User: The target is the chloroplast large ribosomal subunit protein uL22c.

Target sequence: MIKKNPDEVYALGQHIRMSAHKARRVIDQIRGRSYQETLMILELMPYRACYPIFKLVYSAAANARHNRGLNEANLVISKAEVNEGTTVKRLKPRARGRSYLIKRPTCHITIVLKDRSLSTK

Starting minibinder: MGRETARRLMYSFLETVRENGSPEDLAEVERIIRKFERVSDEDYRPVAQEMLPYLRRFEARQAQ

Computed backbone of the complex, before any changes:
Amino acid sequence: MIKKNPDEVYALGQHIRMSAHKARRVIDQIRGRSYQETLMILELMPYRACYPIFKLVYSAAANARHNRGLNEANLVISKAEVNEGTTVKRLKPRARGRSYLIKRPTCHITIVLKDRSLSTK
Amino acid sequence: MGRETARRLMYSFLETVRENGSPEDLAEVERIIRKFERVSDEDYRPVAQEMLPYLRRFEARQAQ
């Protein structure tokens, strides 16, 4: 069980249309890094998975600044997790009325930003 | 994502260095940003990448 602290900002990205494996490749690169370094890494990496993660991190930091007055220079990615979501199934039509099944994986991404100036942890 | 995003990130870091950095830190960041603004839209990524090692070193010093 994870206890929420007042100096932490949580962001949850639900039903992101990518596999958990692909999301973890990106998430492993940013875990533990500062907010500013994280966004630069995500901007410069050539993976499609970076965009939803970038938006999630950016939005969480904007909320931290707006709602709690936290300086983004002091924010770090204290937690980053990817959980498998449901697999979205689609029928792709073919000739003669036939269809076949396409499976599209999804995942859920949890990002926690922590203000390192308010904590020694 | 693109050059405008990278520009915003670099200028956000410049503000951090203005508040918390030494004159040497500031000069280095400003130099990289001037180089970034001179290059074409096709060449900005390598210049933006120059900021990453510096950002890591600067933040490591601030965490002490």

What is the site like?

Model: It is mostly helical. The target's Leu39, Met40, Ile41, Leu44, Tyr51 and Phe54 offer hydrophobic surface, alongside polar Ser34 and Gln36 and acidic Glu37, Glu43 and Glu72. The binder meets them with its N-terminus and its first and third helices. All structures and outcomes here are computed predictions, with nothing measured in a lab.

User: What happens with A6N and E59Y?

Model: Binder Ala6 grazes target Glu43, while binder Glu59 hydrogen-bonds to target Ser34 near the like-charged Glu37. Predicted binding is far weaker. The variant has no reliable pose, so its contacts cannot show which mutation is responsible.

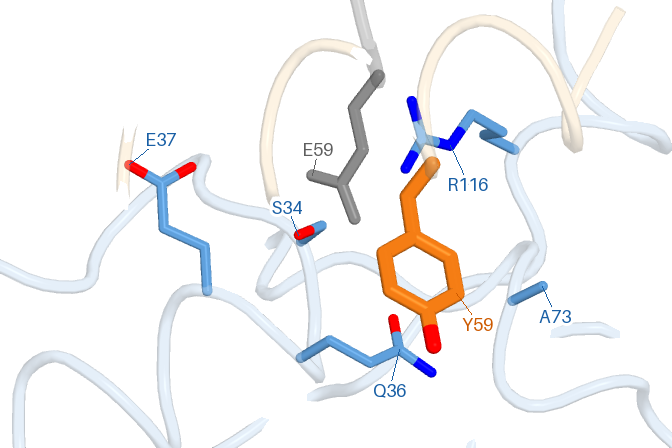
E59Y, with the old side chain gray, the new one orange, and target residues including Ser34, Glu37 and Arg116 blue. In every panel, a dashed line is a polar contact in that particular model; a bond that most other predictions lack is treated as absent in the text.

User: And E59N alone?

Model: This replaces the same third-helix glutamate beside target Ser34 and Glu37. It is expected to enhance affinity greatly, and the variant becomes the parent sequence. Binder Asn59 rests against target Ser34 and hydrogen-bonds to target Arg116. Relief of charge repulsion probably helps. Tyrosine also removes the charge, but its bulk or the accompanying A6N may outweigh that.

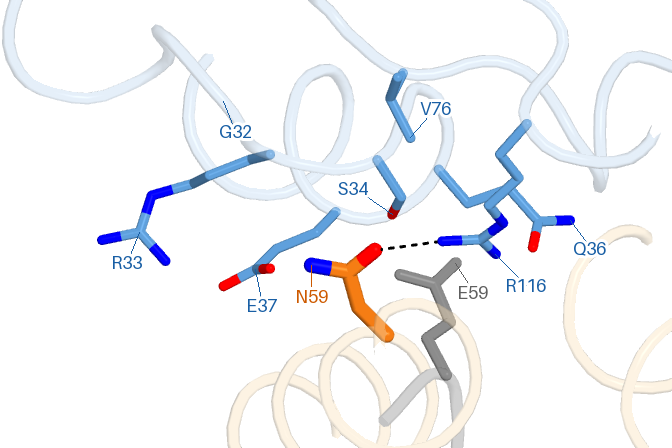
E59N beside target Ser34, Glu37 and Arg116.

User: What about R3M, T5Y and L9Y?

Model: In the first helix, binder Arg3 skims target Glu43, binder Thr5 lies against target Glu43 and Phe54, and binder Leu9 against target Leu39 and Met40. The variant scores far below the parent sequence, with no dependable placement. The tyrosines may be too large for this face, though no mutation is isolated.

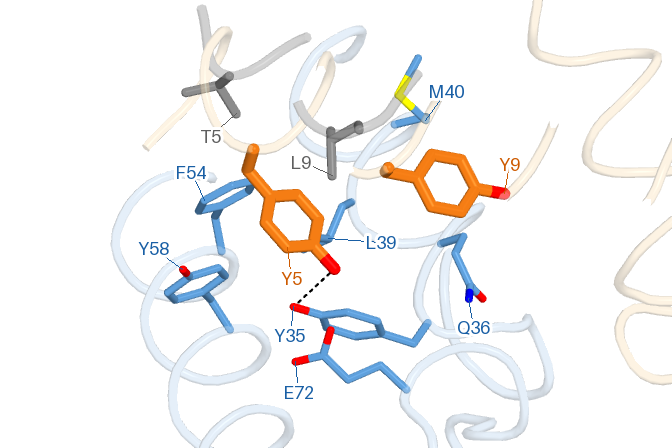
L9Y and T5Y near target Leu39, Met40 and Phe54.

User: What does M1G do?

Model: Binder Met1 nestles among target Leu42, Glu43, Tyr51 and Phe54. Predicted binding is greatly reduced, and no clear pose emerges. Glycine has no side chain, so a hydrophobic anchor may be lost.

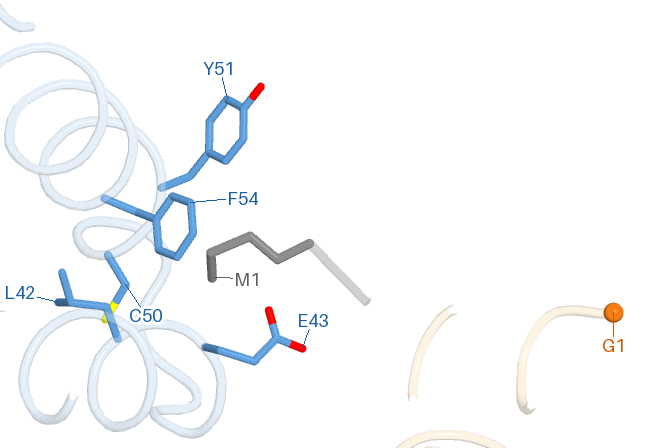
M1G overlaid on the earlier pose, near target Leu42, Tyr51 and Phe54.

User: And M1W?

Model: Tryptophan replaces the methionine in that same patch. Predicted binding is far weaker, and the placement is uncertain. Hydrophobicity alone seems insufficient: a flexible methionine may fit where a broad, rigid ring cannot.

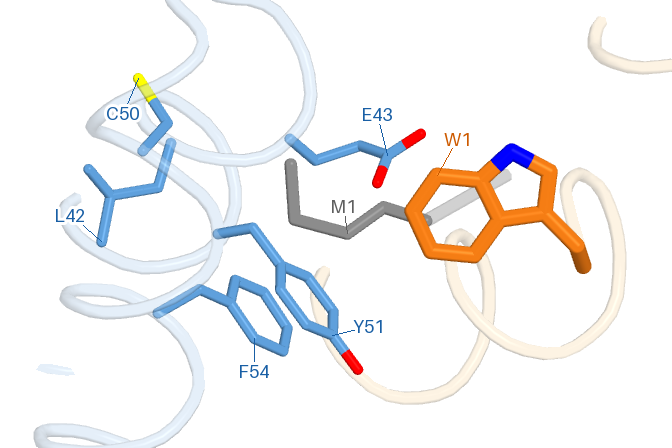
M1W overlaid on the earlier pose, near target Glu43, Tyr51 and Phe54.

User: How about M1G with R56Q?

Model: Besides binder Met1, this changes Arg56, which forms a salt bridge with target Glu37 but lies near the target's positive Arg33. The variant scores far below the parent sequence and lacks a reliable pose. M1G could account for that, given its effect alone.

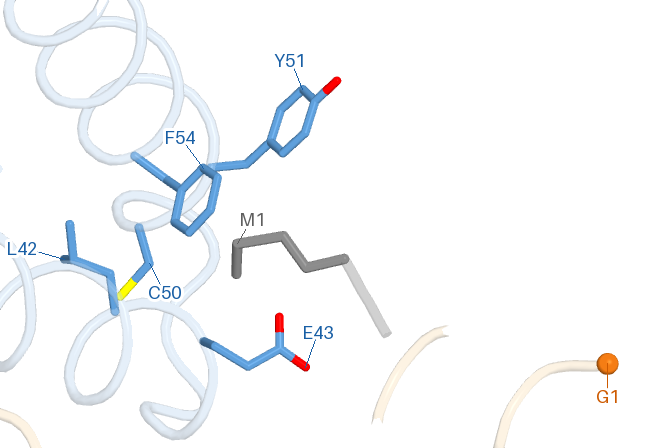
M1G from this variant on the earlier pose, beside target Tyr51 and Phe54.

User: What do R3N and F13Y do?

Model: Both sit in the binder's first helix, where Arg3 brushes target Glu43 and Phe13 just reaches target Gln36. The pair is expected to reduce affinity greatly, and the binder has no settled position. Such light contacts do not explain so large a loss.

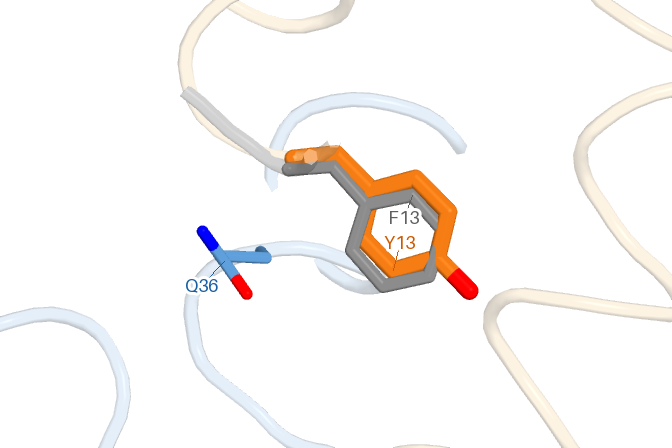
F13Y overlaid on the earlier pose, near target Gln36.

User: What about R56Q by itself?

Model: Only the binder arginine near target Glu37 and Arg33 changes. Predicted binding is weaker. Binder Gln56 still touches target Glu37 but cannot form a salt bridge, and binder Met1 loses contact with target Leu42. In this parent sequence, those losses may outweigh the relieved repulsion.

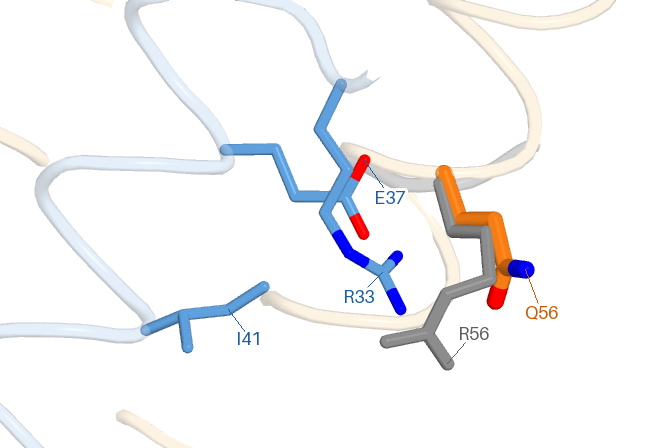
R56Q beside target Arg33, Glu37 and Ile41.

User: How do R8M and S12R fare?

Model: In the first helix, binder Arg8 grazes target Tyr58, and binder Ser12 hydrogen-bonds to target Gln36 through both backbone and side chain. Predicted binding is improved, and both mutations join the parent sequence.

Binder Met8 now lies against target Tyr58. Binder Arg12 keeps the backbone bond and forms a salt bridge with target Glu72, despite the target's nearby Arg65. Either the nonpolar contact with the ring or the charge pairing could explain the gain. Elsewhere, binder Asn59 gains a hydrogen bond to target Ser34's backbone, while binder Arg45 loses one to target Glu43's backbone and binder Met1 leaves target Leu42.

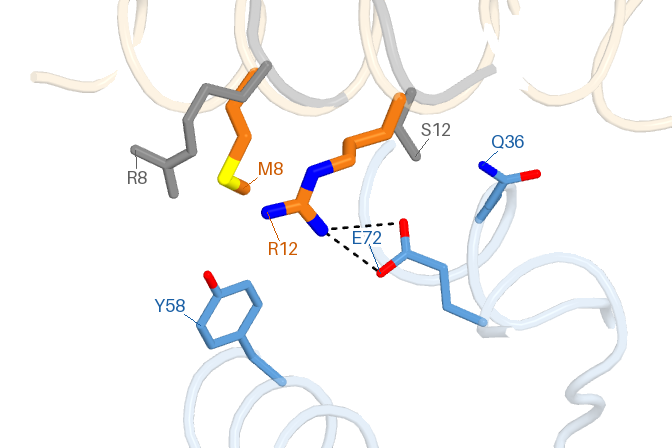
S12R and R8M with target Gln36, Tyr58 and Glu72.

User: What happens with M1G and A48G?

Model: Binder Met1 has no consistent target contact in this parent sequence, while binder Ala48, in the third helix, rests on target Leu44. Predicted binding is far weaker. Binder Gly1 only skims target Glu43, and binder Gly48 hardly reaches Leu44. Although the third helix picks up other contacts, binder Arg12 and Thr16 lose their hydrogen bonds to target Gln36. M1G may again contribute, and glycine at 48 could both thin the packing and loosen the helix.

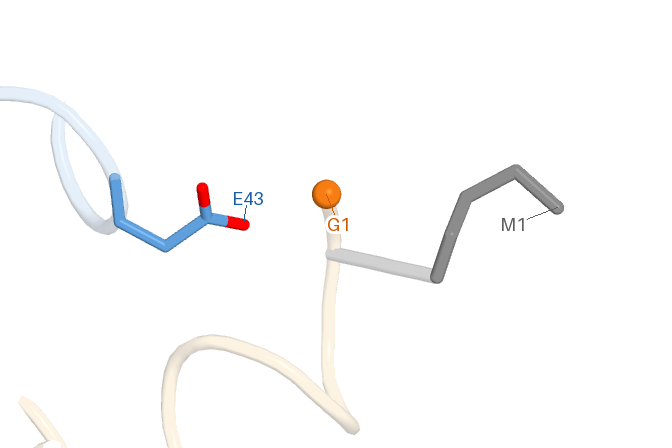
M1G near target Glu43, with the old binder overlaid on the new pose.

User: And E42R, P53A and R56Q together?

Model: The binder's Glu42, in a loop, and Pro53, in the third helix, make no lasting target contact. Binder Arg56 lies against target Glu37 near Arg33, now without a salt bridge. The variant scores above the parent sequence and replaces it.

Binder Arg42 and Ala53 remain off the interface, while binder Gln56 hydrogen-bonds to target Glu37. The binder's Glu19, Met51 and Leu52 gain contacts with target Asn71, Met40 and Ile41 respectively, though some others disappear, including binder Arg45's salt bridge to target Glu43. Since R56Q alone reduces predicted binding in the earlier parent sequence, context seems to matter. Replacing proline may steady the helix, and position 56 no longer has a salt bridge to lose, but no single mutation can be credited.

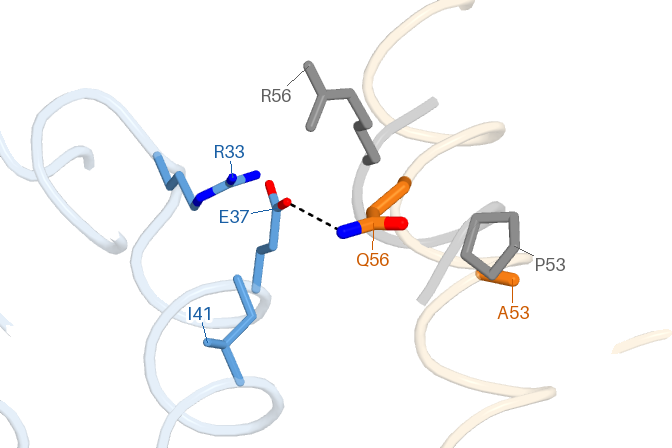
R56Q and P53A with target Arg33, Glu37 and Ile41.

User: What does Q62M do?

Model: Binder Gln62, near the end of the third helix, has no regular contact with the target. Predicted binding is essentially unchanged, and the parent sequence stays. Methionine finds no partner either, which probably explains the indifference.

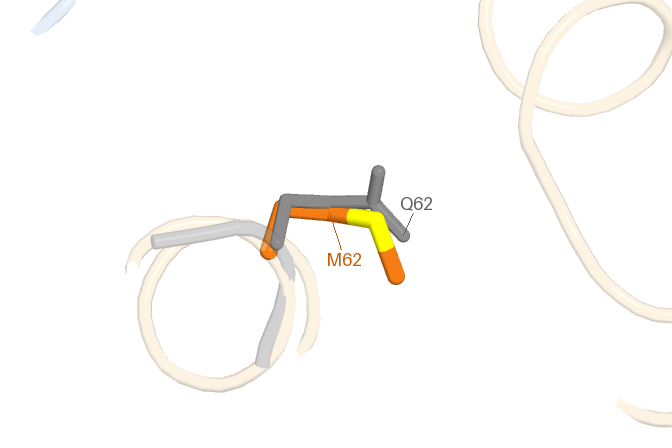
Q62M, with no target residue close enough to be drawn.

User: How about M1R and E19D?

Model: Binder Met1 here sits against target Glu43, Tyr51 and Phe54, and binder Glu19 hydrogen-bonds to target Asn71. Predicted binding is greatly reduced, with no trustworthy pose. A charged arginine may suit the aromatic patch poorly, and the shorter aspartate may not reach Asn71, but the effects cannot be separated.

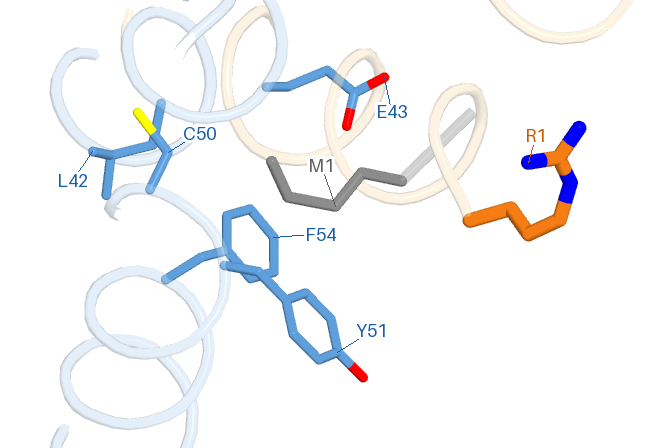
M1R overlaid on the earlier pose, near target Glu43, Tyr51 and Phe54.

User: What about M8L, Q49Y and M51L?

Model: The binder's Met8, Gln49 and Met51 lie against target Tyr58, Leu44 and Met40 respectively. The variant scores below the parent sequence. Binder Tyr49 keeps its contact, but Leu8 loses target Tyr58 and Leu51 only brushes target Met40. The hydrogen bond from binder Glu19 to target Asn71 also goes. Shorter, branched leucine may lack methionine's reach at these positions.

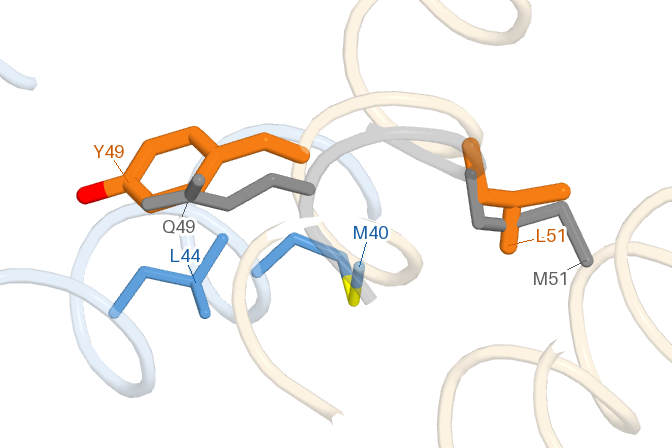
Q49Y and M51L beside target Met40 and Leu44.

User: And F13H, L55Y and N59K?

Model: Binder Phe13 grazes target Gln36, binder Leu55 rests on target Gln36 and Glu37, and binder Asn59 hydrogen-bonds to target Ser34. Together the mutations are expected to reduce affinity greatly, and the pose is unresolved. Tyrosine might crowd the interface, or lysine might be repelled by target Arg116, but the cause remains open.

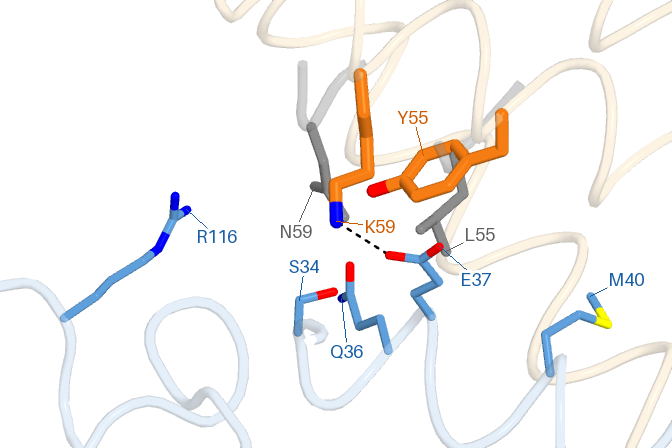
L55Y and N59K near target Ser34, Gln36, Glu37 and Arg116.

User: What does A6L do?

Model: Binder Ala6, in the first helix, just reaches target Glu43. Predicted binding is about the same, so the mutation is not kept. Binder Leu6 settles against target Glu43 and Leu44, but the added contact brings no evident gain.

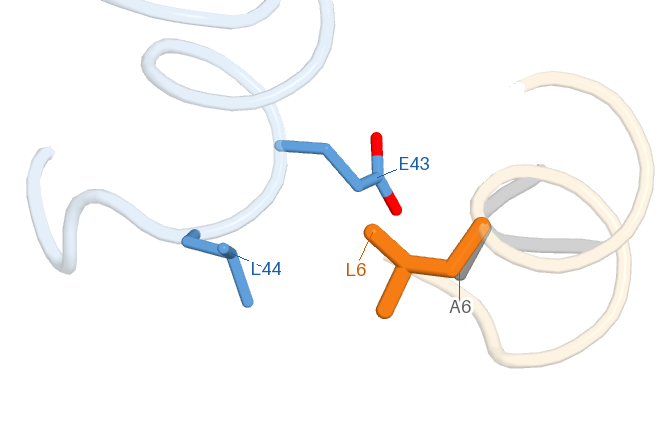
A6L beside target Glu43 and Leu44.

User: Which design is best overall?

Model: It carries R8M, S12R, E42R, P53A, R56Q and E59N. Its predicted binding is far stronger than the starting minibinder's, and its interface is modelled with confidence.

Final sequence: MGRETARMLMYRFLETVRENGSPEDLAEVERIIRKFERVSDRDYRPVAQEMLAYLQRFNARQAQ

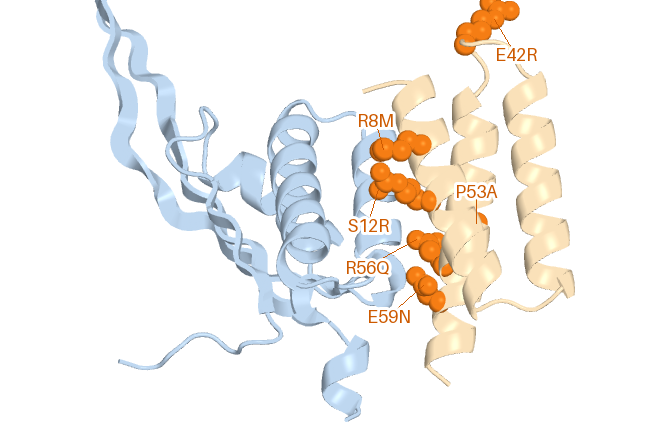
The final complex, with the target pale blue, the binder pale orange, and side chains that differ from the start as orange spheres.

User: So what does this target want from a binder?

Model: The predictions favor methionine at binder position 1, against target Tyr51 and Phe54, with compact Thr5 nearby and Leu9 on target Leu39 and Met40. The binder's Ala48, Met51 and Leu52 add nonpolar cover over target Met40, Ile41 and Leu44, while binder Leu55 rests on target Gln36 and Glu37. Binder Met8 and Arg12 are favored as a pair, reaching target Tyr58 and Glu72.

Around that core, the clearest preference is for small, neutral, polar Asn59 on the binder, beside target Ser34. Binder Thr16 and Glu19 supply hydrogen bonds to target Gln36 and Asn71, and binder Gln56 is favored only in the company of Arg42 and Ala53.

The predictions argue against glycine or tryptophan at position 1 and glutamate at 59. Less certainly, because they appear only in combinations, they also disfavor arginine at 1, tyrosine at 5, 9, 55 or 59, glycine at 48, and leucine at 8 or 51.